The target is a DUF1364 domain-containing protein from Pseudomonadota. The site is a loop flanked by helices, and the binder is an antibody Fv.

Target sequence: MSKITESARNEDCQIRIPGICNFNPETTVWCHGNGSAAGKGMWMKANDILGAYGCSSCHDVYDRRAPVPEGMTYMEVKLYFLEGLMRSLLILIKKGLVK

Starting design: VH: QVQLQQSDAELVKPGASVKISCKASGYTFTSYGMHWAKQKPEQGLEWIGYIDPKYDYTKYNEKFKGKATLTADKSSSTAYMQLNSLTSEDSAVYFCKRNDPGHWGQGTTLTVSS VL: DIQMTQSPASLSVSVGETVTITCRASENIERYLAWYQQKQGKSPQLLVYAASKLGDGVPSRFSGSGSGTQYSLKINSLQSEDFGSYYCQHYLTLPFTFGGGTRLEIK

The two are predicted to dock like this:
Amino acid sequence: MSKITESARNEDCQIRIPGICNFNPETTVWCHGNGSAAGKGMWMKANDILGAYGCSSCHDVYDRRAPVPEGMTYMEVKLYFLEGLMRSLLILIKKGLVK
Amino acid sequence: QVQLQQSDAELVKPGASVKISCKASGYTFTSYGMHWAKQKPEQGLEWIGYIDPKYDYTKYNEKFKGKATLTADKSSSTAYMQLNSLTSEDSAVYFCKRNDPGHWGQGTTLTVSS
Amino acid sequence: DIQMTQSPASLSVSVGETVTITCRASENIERYLAWYQQKQGKSPQLLVYAASKLGDGVPSRFSGSGSGTQYSLKINSLQSEDFGSYYCQHYLTLPFTFGGGTRLEIK
Repeated sequence: MSKITESARNEDCQIRIPGICNFNPETTVWCHGNGSAAGKGMWMKANDILGAYGCSSCHDVYDRRAPVPEGMTYMEVKLYFLEGLMRSLLILIKKGLVK
Repeated sequence: QVQLQQSDAELVKPGASVKISCKASGYTFTSYGMHWAKQKPEQGLEWIGYIDPKYDYTKYNEKFKGKATLTADKSSSTAYMQLNSLTSEDSAVYFCKRNDPGHWGQGTTLTVSS
Repeated sequence: DIQMTQSPASLSVSVGETVTITCRASENIERYLAWYQQKQGKSPQLLVYAASKLGDGVPSRFSGSGSGTQYSLKINSLQSEDFGSYYCQHYLTLPFTFGGGTRLEIK
């Protein structure tokens, strides 16, 4: 386990998909990016920083294990993830896990 | 169809406790958290707290710590709010609301009178 | 905690007029803002979420806008059924605080 992955314990979700985010820090994990820029072929085995603190509900939707909310597109889900990535990067810097 | 059915209006004496229920149907109860809000007559809405029913995780508005206790019963798909040590300041309509846009309970009127 | 300041507190207007209600957040709420309508004796009903998305079945005469700390609800060509109370609420982080409300009355 990287120090980044271990840092997720009891952190607030930064992805915050409306209607999906459960706001429960007990469920938070480090969610790796899965878009084309973070895709398996492009970002495979790359640095762990391409991710976000995500609660179980947001993580499941982003990873396509749960459906996108009615009235929302998966593109919008990816935008919530990217905002979460940026918020999480600032948290990692504050924790001294990234320079 | 998502429904949140709250318990009936209550008339209680000062110093008592009351437990308001919010029965959920039309969705998987443990997939969504539940918020509670207070509205005094001719006043605005106040957020009381939140419960994640899957893990019984709760978060309270500091103003309501010690006054309100949130619980959930997964087997009956029901969220509960208990209010303790009631005073006339607790007379209000109380709402449950699912953790998503647009799904409110119908409200429960609590009247505390001597 | 994020404070929500809503204005005006009340408005007296005629059917057919256009009204704008505003909410100011004490910090950036990143468009995590909902608007509700509440008729007397009823629960609040969703009008707008994500600052500008209309809820299901909400008439197009309602629109929301804004970003950062400042947000607005606009009602074009007010109808008789639009009178009541309106509230904003942020949902960026717990606690999800409400604006103080706006009472919209018929002139």

Every structure and binding effect here comes from computation, with nothing measured at the bench. Binder residues are tagged HC (heavy chain) or LC (light chain) and numbered sequentially along each chain; untagged residues are the target's. Each candidate is built from, and compared with, the best so far: the working design.

Does HC D52N/N99Y strengthen predicted binding?

Prediction: No, it gets much weaker. Originally, HC Asp52 in CDR-H2 hydrogen-bonds to Asn24, while HC Asn99 in CDR-H3 bonds to the Cys21 backbone and rests against Phe23. The variant cannot be placed reliably on the target, and neither swap can be singled out.

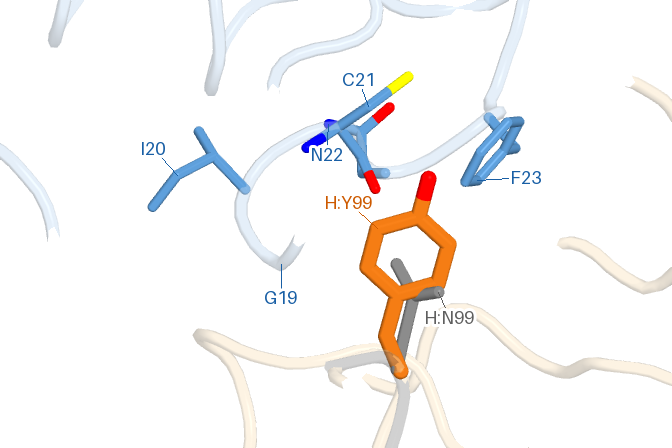
HC N99Y overlaid on the earlier pose near Gly19 through Phe23, with the old side chain gray, the new one orange and target residues blue. Here and below, any dashes link polar atoms that lie close in one sampled model; the text counts only contacts that most of the models share.

Where does HC Y50Q stand relative to the working design?

Prediction: Behind it. HC Tyr50 in CDR-H2 lies against Asn22 and hydrogen-bonds to its backbone. Glutamine can hydrogen-bond too, but yields no dependable pose, suggesting that the ring's shape and reach matter.

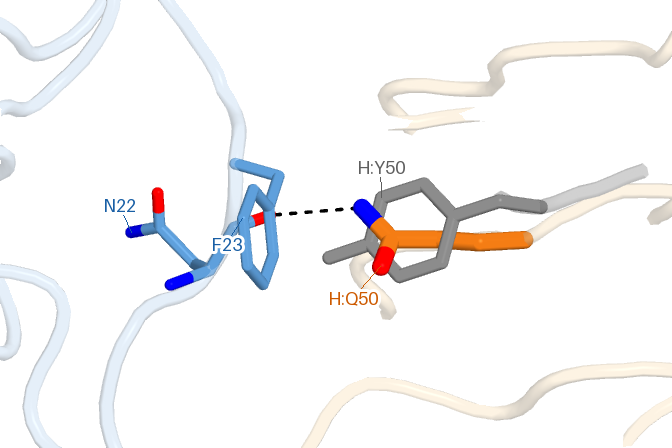
HC Y50Q beside target Asn22 and Phe23.

Claim: LC L94P/F96L improves modelled binding. Agree or disagree?

Prediction: Disagree; it binds far worse. LC Leu94 and LC Phe96 in CDR-L3 both nestle against Phe23. The new arrangement is uncertain, but together the swaps probably disturb that ring's hydrophobic seat.

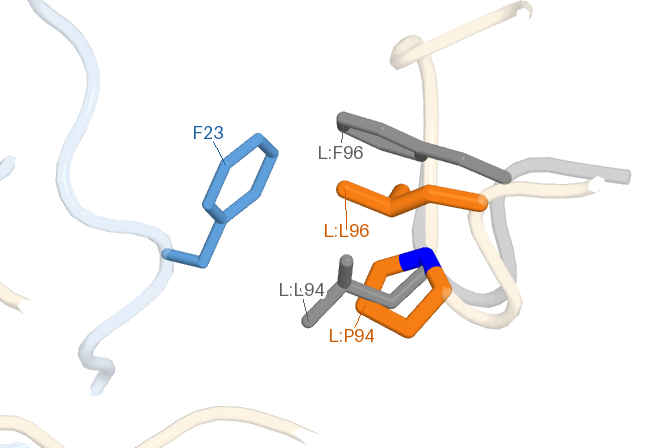
LC L94P/F96L around target Phe23.

Does LC L92P leave computed affinity intact?

Prediction: No, it drops sharply. LC Leu92 in CDR-L3 leans on Arg16, and no convincing complex emerges with proline, which may both remove that packing and bend the loop.

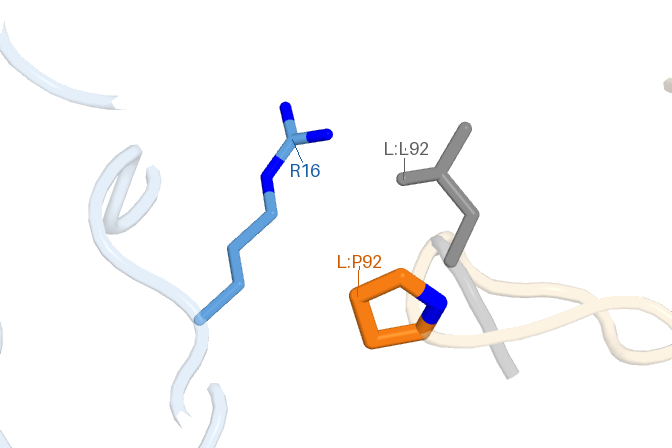
LC L92P next to target Arg16.

If LC K53N were built, would it be expected to beat the working design?

Prediction: Probably not; it falls far short. LC Lys53 in CDR-L2 forms a salt bridge with Glu76 on a target helix. The variant's placement is unclear, but short, neutral asparagine cannot supply that charge pairing.

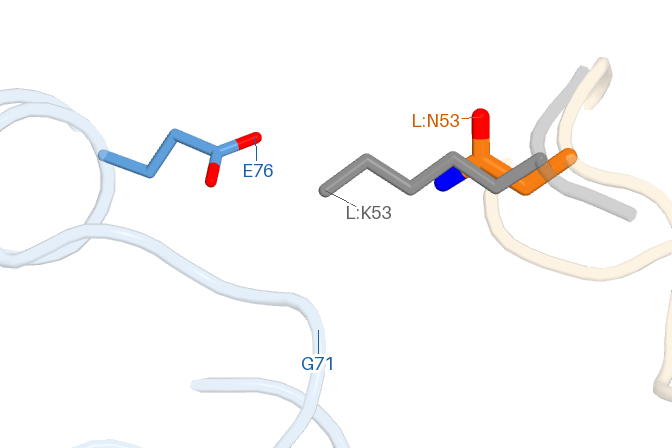
LC K53N with target Gly71 and Glu76.

Does HC N99H push predicted affinity up or down?

Prediction: Down, a long way. HC Asn99 reaches the Cys21 backbone beside Phe23, whereas histidine gives no trustworthy pose. A ring may be too bulky here, which would also fit the earlier tyrosine.

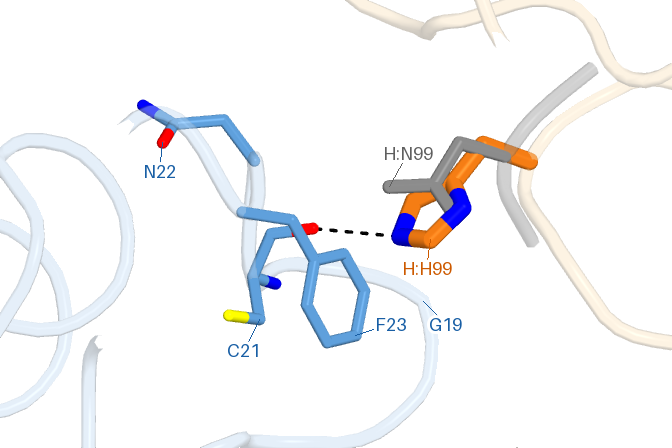
HC N99H near target Gly19, Cys21, Asn22 and Phe23.

Does HC Y57S tighten modelled binding?

Prediction: No, it weakens greatly. HC Tyr57 in CDR-H2 covers Asn24 and Pro25. Serine leaves the docking unresolved and is probably too small to span that surface.

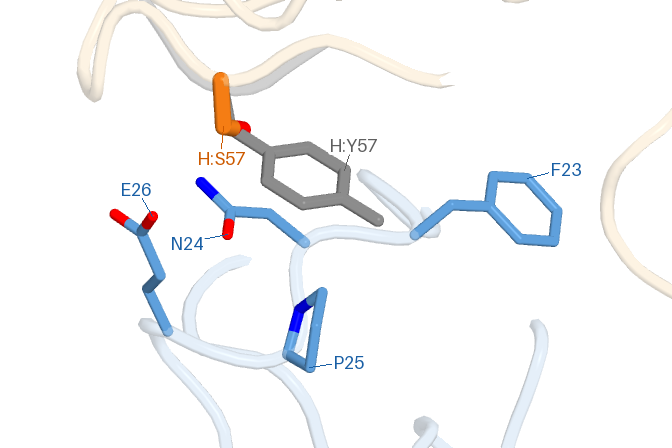
HC Y57S overlaid on the earlier pose beside target Phe23 through Glu26.

Where does LC Y32L land against the working design?

Prediction: Far behind. LC Tyr32 in CDR-L1 packs against Arg16 and Tyr80 and hydrogen-bonds to the Arg16 backbone. Leucine has neither the flat ring nor the hydroxyl, which may be why no clear pose appears.

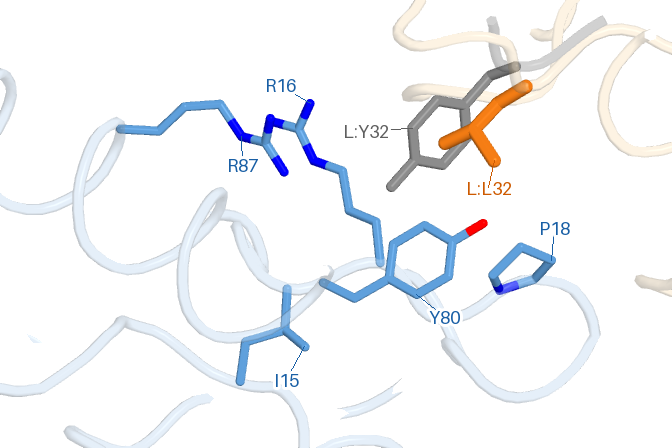
LC Y32L among target Arg16, Pro18 and Tyr80.

Claim: HC Y50R makes a better predicted binder. Agree or disagree?

Prediction: Disagree; it is much worse. The contact between HC Tyr50 and Asn22 gives way to an uncertain arrangement. With glutamine also losing, flexible polar side chains look like poor substitutes for this ring.

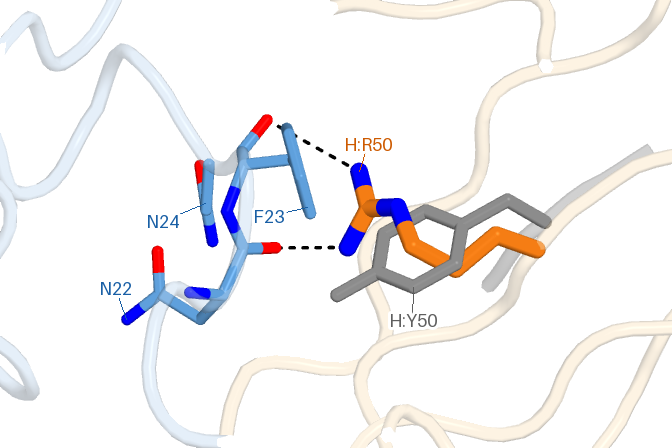
HC Y50R beside target Asn22, Phe23 and Asn24.

Does LC T93G leave computed affinity unchanged?

Prediction: No, it increases. LC Thr93 in CDR-L3 only grazes Arg16, and the glycine only grazes Phe23, so contacts do not explain the gain. Extra backbone freedom may help its neighbors settle. The swap joins the working design.

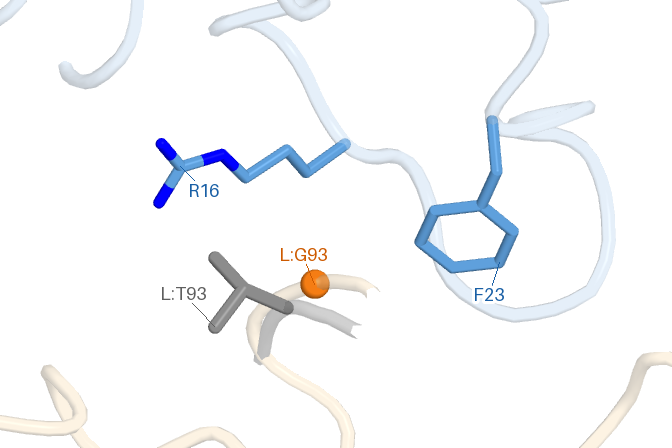
LC T93G with target Arg16 and Phe23.

If LC L94E were built, would it be expected to outdo the working design?

Prediction: Probably not; it falls well short. LC Leu94 offers Phe23 a nonpolar surface. Glutamate produces no reliable complex, plausibly because burying a charge against that ring is costly.

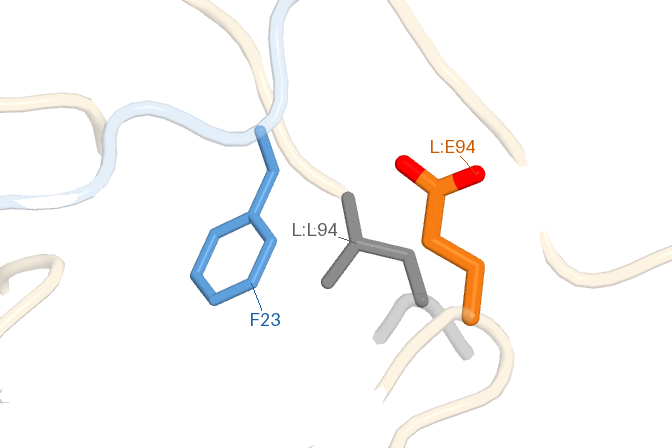
LC L94E next to target Phe23.

Which way does LC Y32E move modelled affinity?

Prediction: Steeply down. The swap removes the ring that meets Arg16 and Tyr80, and the pose becomes doubtful. An acid near arginine sounds attractive, but as with leucine, the tyrosine's packing and backbone bond seem hard to replace.

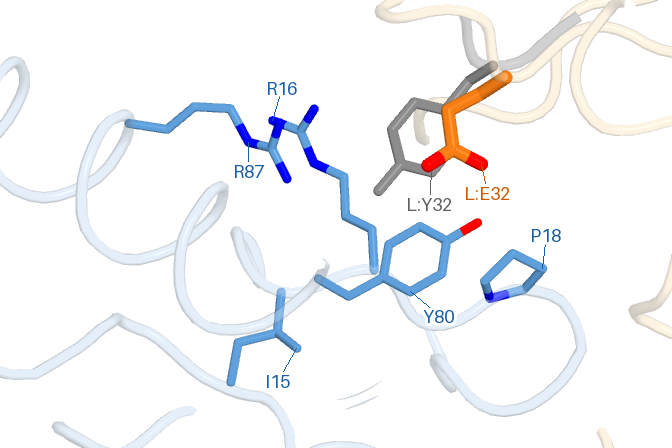
LC Y32E among target Arg16, Tyr80 and Arg87.

Does HC Y32I strengthen computed binding?

Prediction: No, it stays about the same. HC Tyr32 in CDR-H1 rests on Gly19, which isoleucine merely brushes, so this ring's packing appears dispensable. The swap is not kept.

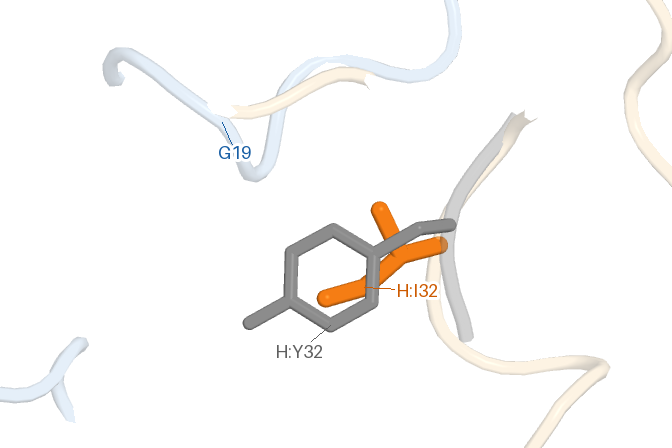
HC Y32I beside target Gly19.

Where does HC Y32R stand relative to the working design?

Prediction: Ahead of it. Arginine lies against Gly19 just as tyrosine does, so the contacts offer no clear reason, though its long, flexible chain may suit the loop's surface. It is carried forward alongside LC T93G.

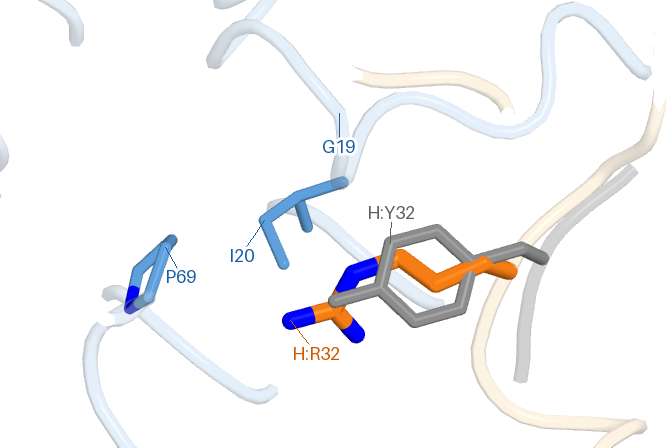
HC Y32R near target Gly19, Ile20 and Pro69.

Claim: HC N99H/LC L92R improves predicted binding. Agree or disagree?

Prediction: Disagree; it binds far worse. In the working design, HC Asn99 bonds to the Gly19 and Cys21 backbones, and LC Leu92 meets Arg16. The variant has no settled placement. Histidine was already damaging alone, so any repulsion between LC Arg92 and Arg16 remains a guess.

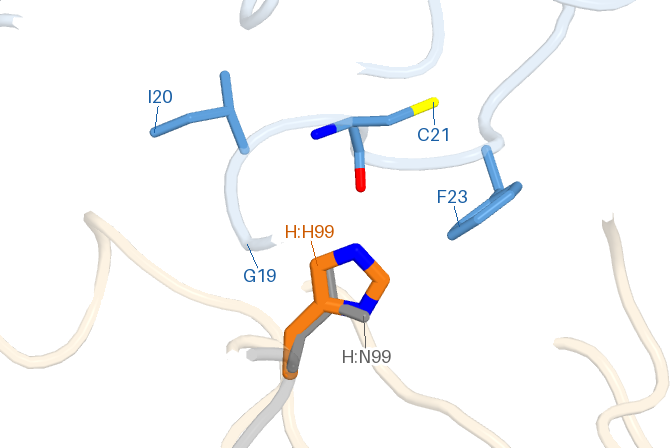
HC N99H with target Gly19, Ile20, Cys21 and Phe23.

Does HC Y55F/D100Y preserve modelled affinity?

Prediction: No, it drops heavily. In CDR-H2, HC Tyr55 skims Asn24, Thr27 and Ser56; phenylalanine skims Asn22, Asn24 and Ser56. In CDR-H3, HC Asp100 hardly reaches Gly19, while tyrosine presses on Pro18 and Gly19. HC Arg32 gains a hydrogen bond to the Gly19 backbone, but HC Asn99 loses its bond and packing there. The added bulk may displace HC Asn99, although neither swap is tested alone.

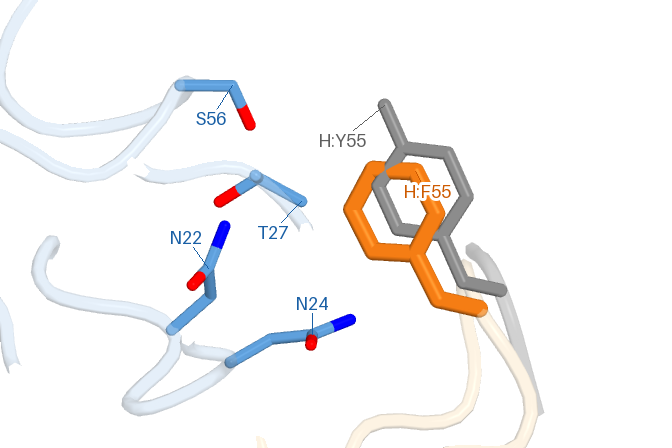
HC Y55F near target Asn22, Asn24, Thr27 and Ser56.

If HC R32Y/LC L94A were built, would it be expected to beat the working design?

Prediction: Probably not; it trails badly. HC Arg32 sits on Gly19 and LC Leu94 on Phe23, and the variant cannot be positioned with confidence. Undoing an earlier gain and trimming a hydrophobic contact could both contribute.

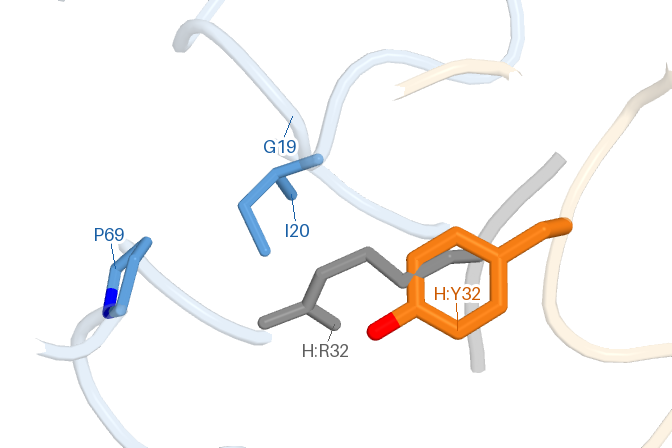
HC R32Y beside target Gly19, Ile20 and Pro69.

Does HC D52F/D100G push computed affinity up or down?

Prediction: Up. HC Asp52 by now only brushes Asn22, whereas phenylalanine packs against it. HC Gly100, like the aspartate, scarcely meets Gly19, and HC Arg32 gains contact with Ile20. Better packing is a plausible cause, but the credit belongs to the pair, and both swaps are kept.

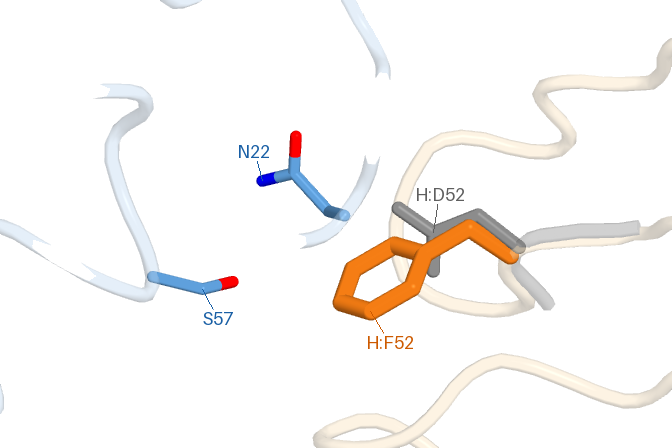
HC D52F with target Asn22 and Ser57.

The best design overall combines HC Y32R/D52F/D100G with LC T93G. It is predicted to bind far better than the start, with a confidently modelled interface.

Final design: VH: QVQLQQSDAELVKPGASVKISCKASGYTFTSRGMHWAKQKPEQGLEWIGYIFPKYDYTKYNEKFKGKATLTADKSSSTAYMQLNSLTSEDSAVYFCKRNGPGHWGQGTTLTVSS VL: DIQMTQSPASLSVSVGETVTITCRASENIERYLAWYQQKQGKSPQLLVYAASKLGDGVPSRFSGSGSGTQYSLKINSLQSEDFGSYYCQHYLGLPFTFGGGTRLEIK

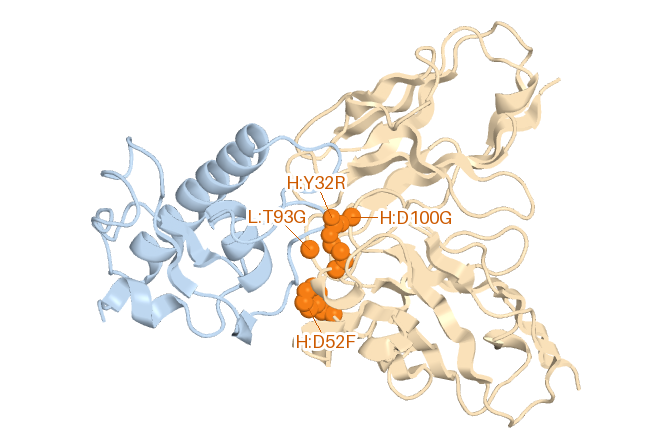
The final complex, with the target pale blue, the binder pale orange and side chains that differ from the start as orange spheres.

So what does this target want? The predictions favor a binder that wraps the stretch from Arg16 to Pro25 and hydrogen-bonds to its backbone. That means tyrosines at HC 50, HC 57 and LC 32, and a compact asparagine at HC 99. Nonpolar side chains complete the fit: LC Leu94 and LC Phe96 against Phe23, and LC Leu92 along Arg16. On the helices, LC Lys53 pairs with Glu76. LC Glu30 pairs with Arg16 and Arg87, and LC Tyr91 covers Pro18, though neither binder position is varied.

Around that core, the predictions favor arginine at HC 32, glycine at LC 93, and phenylalanine at HC 52 together with glycine at HC 100. They disfavor replacing the core tyrosines, putting a ring at HC 99, proline at LC 92 or an acid against Phe23, neutralizing LC Lys53, and the HC Y55F/D100Y pair.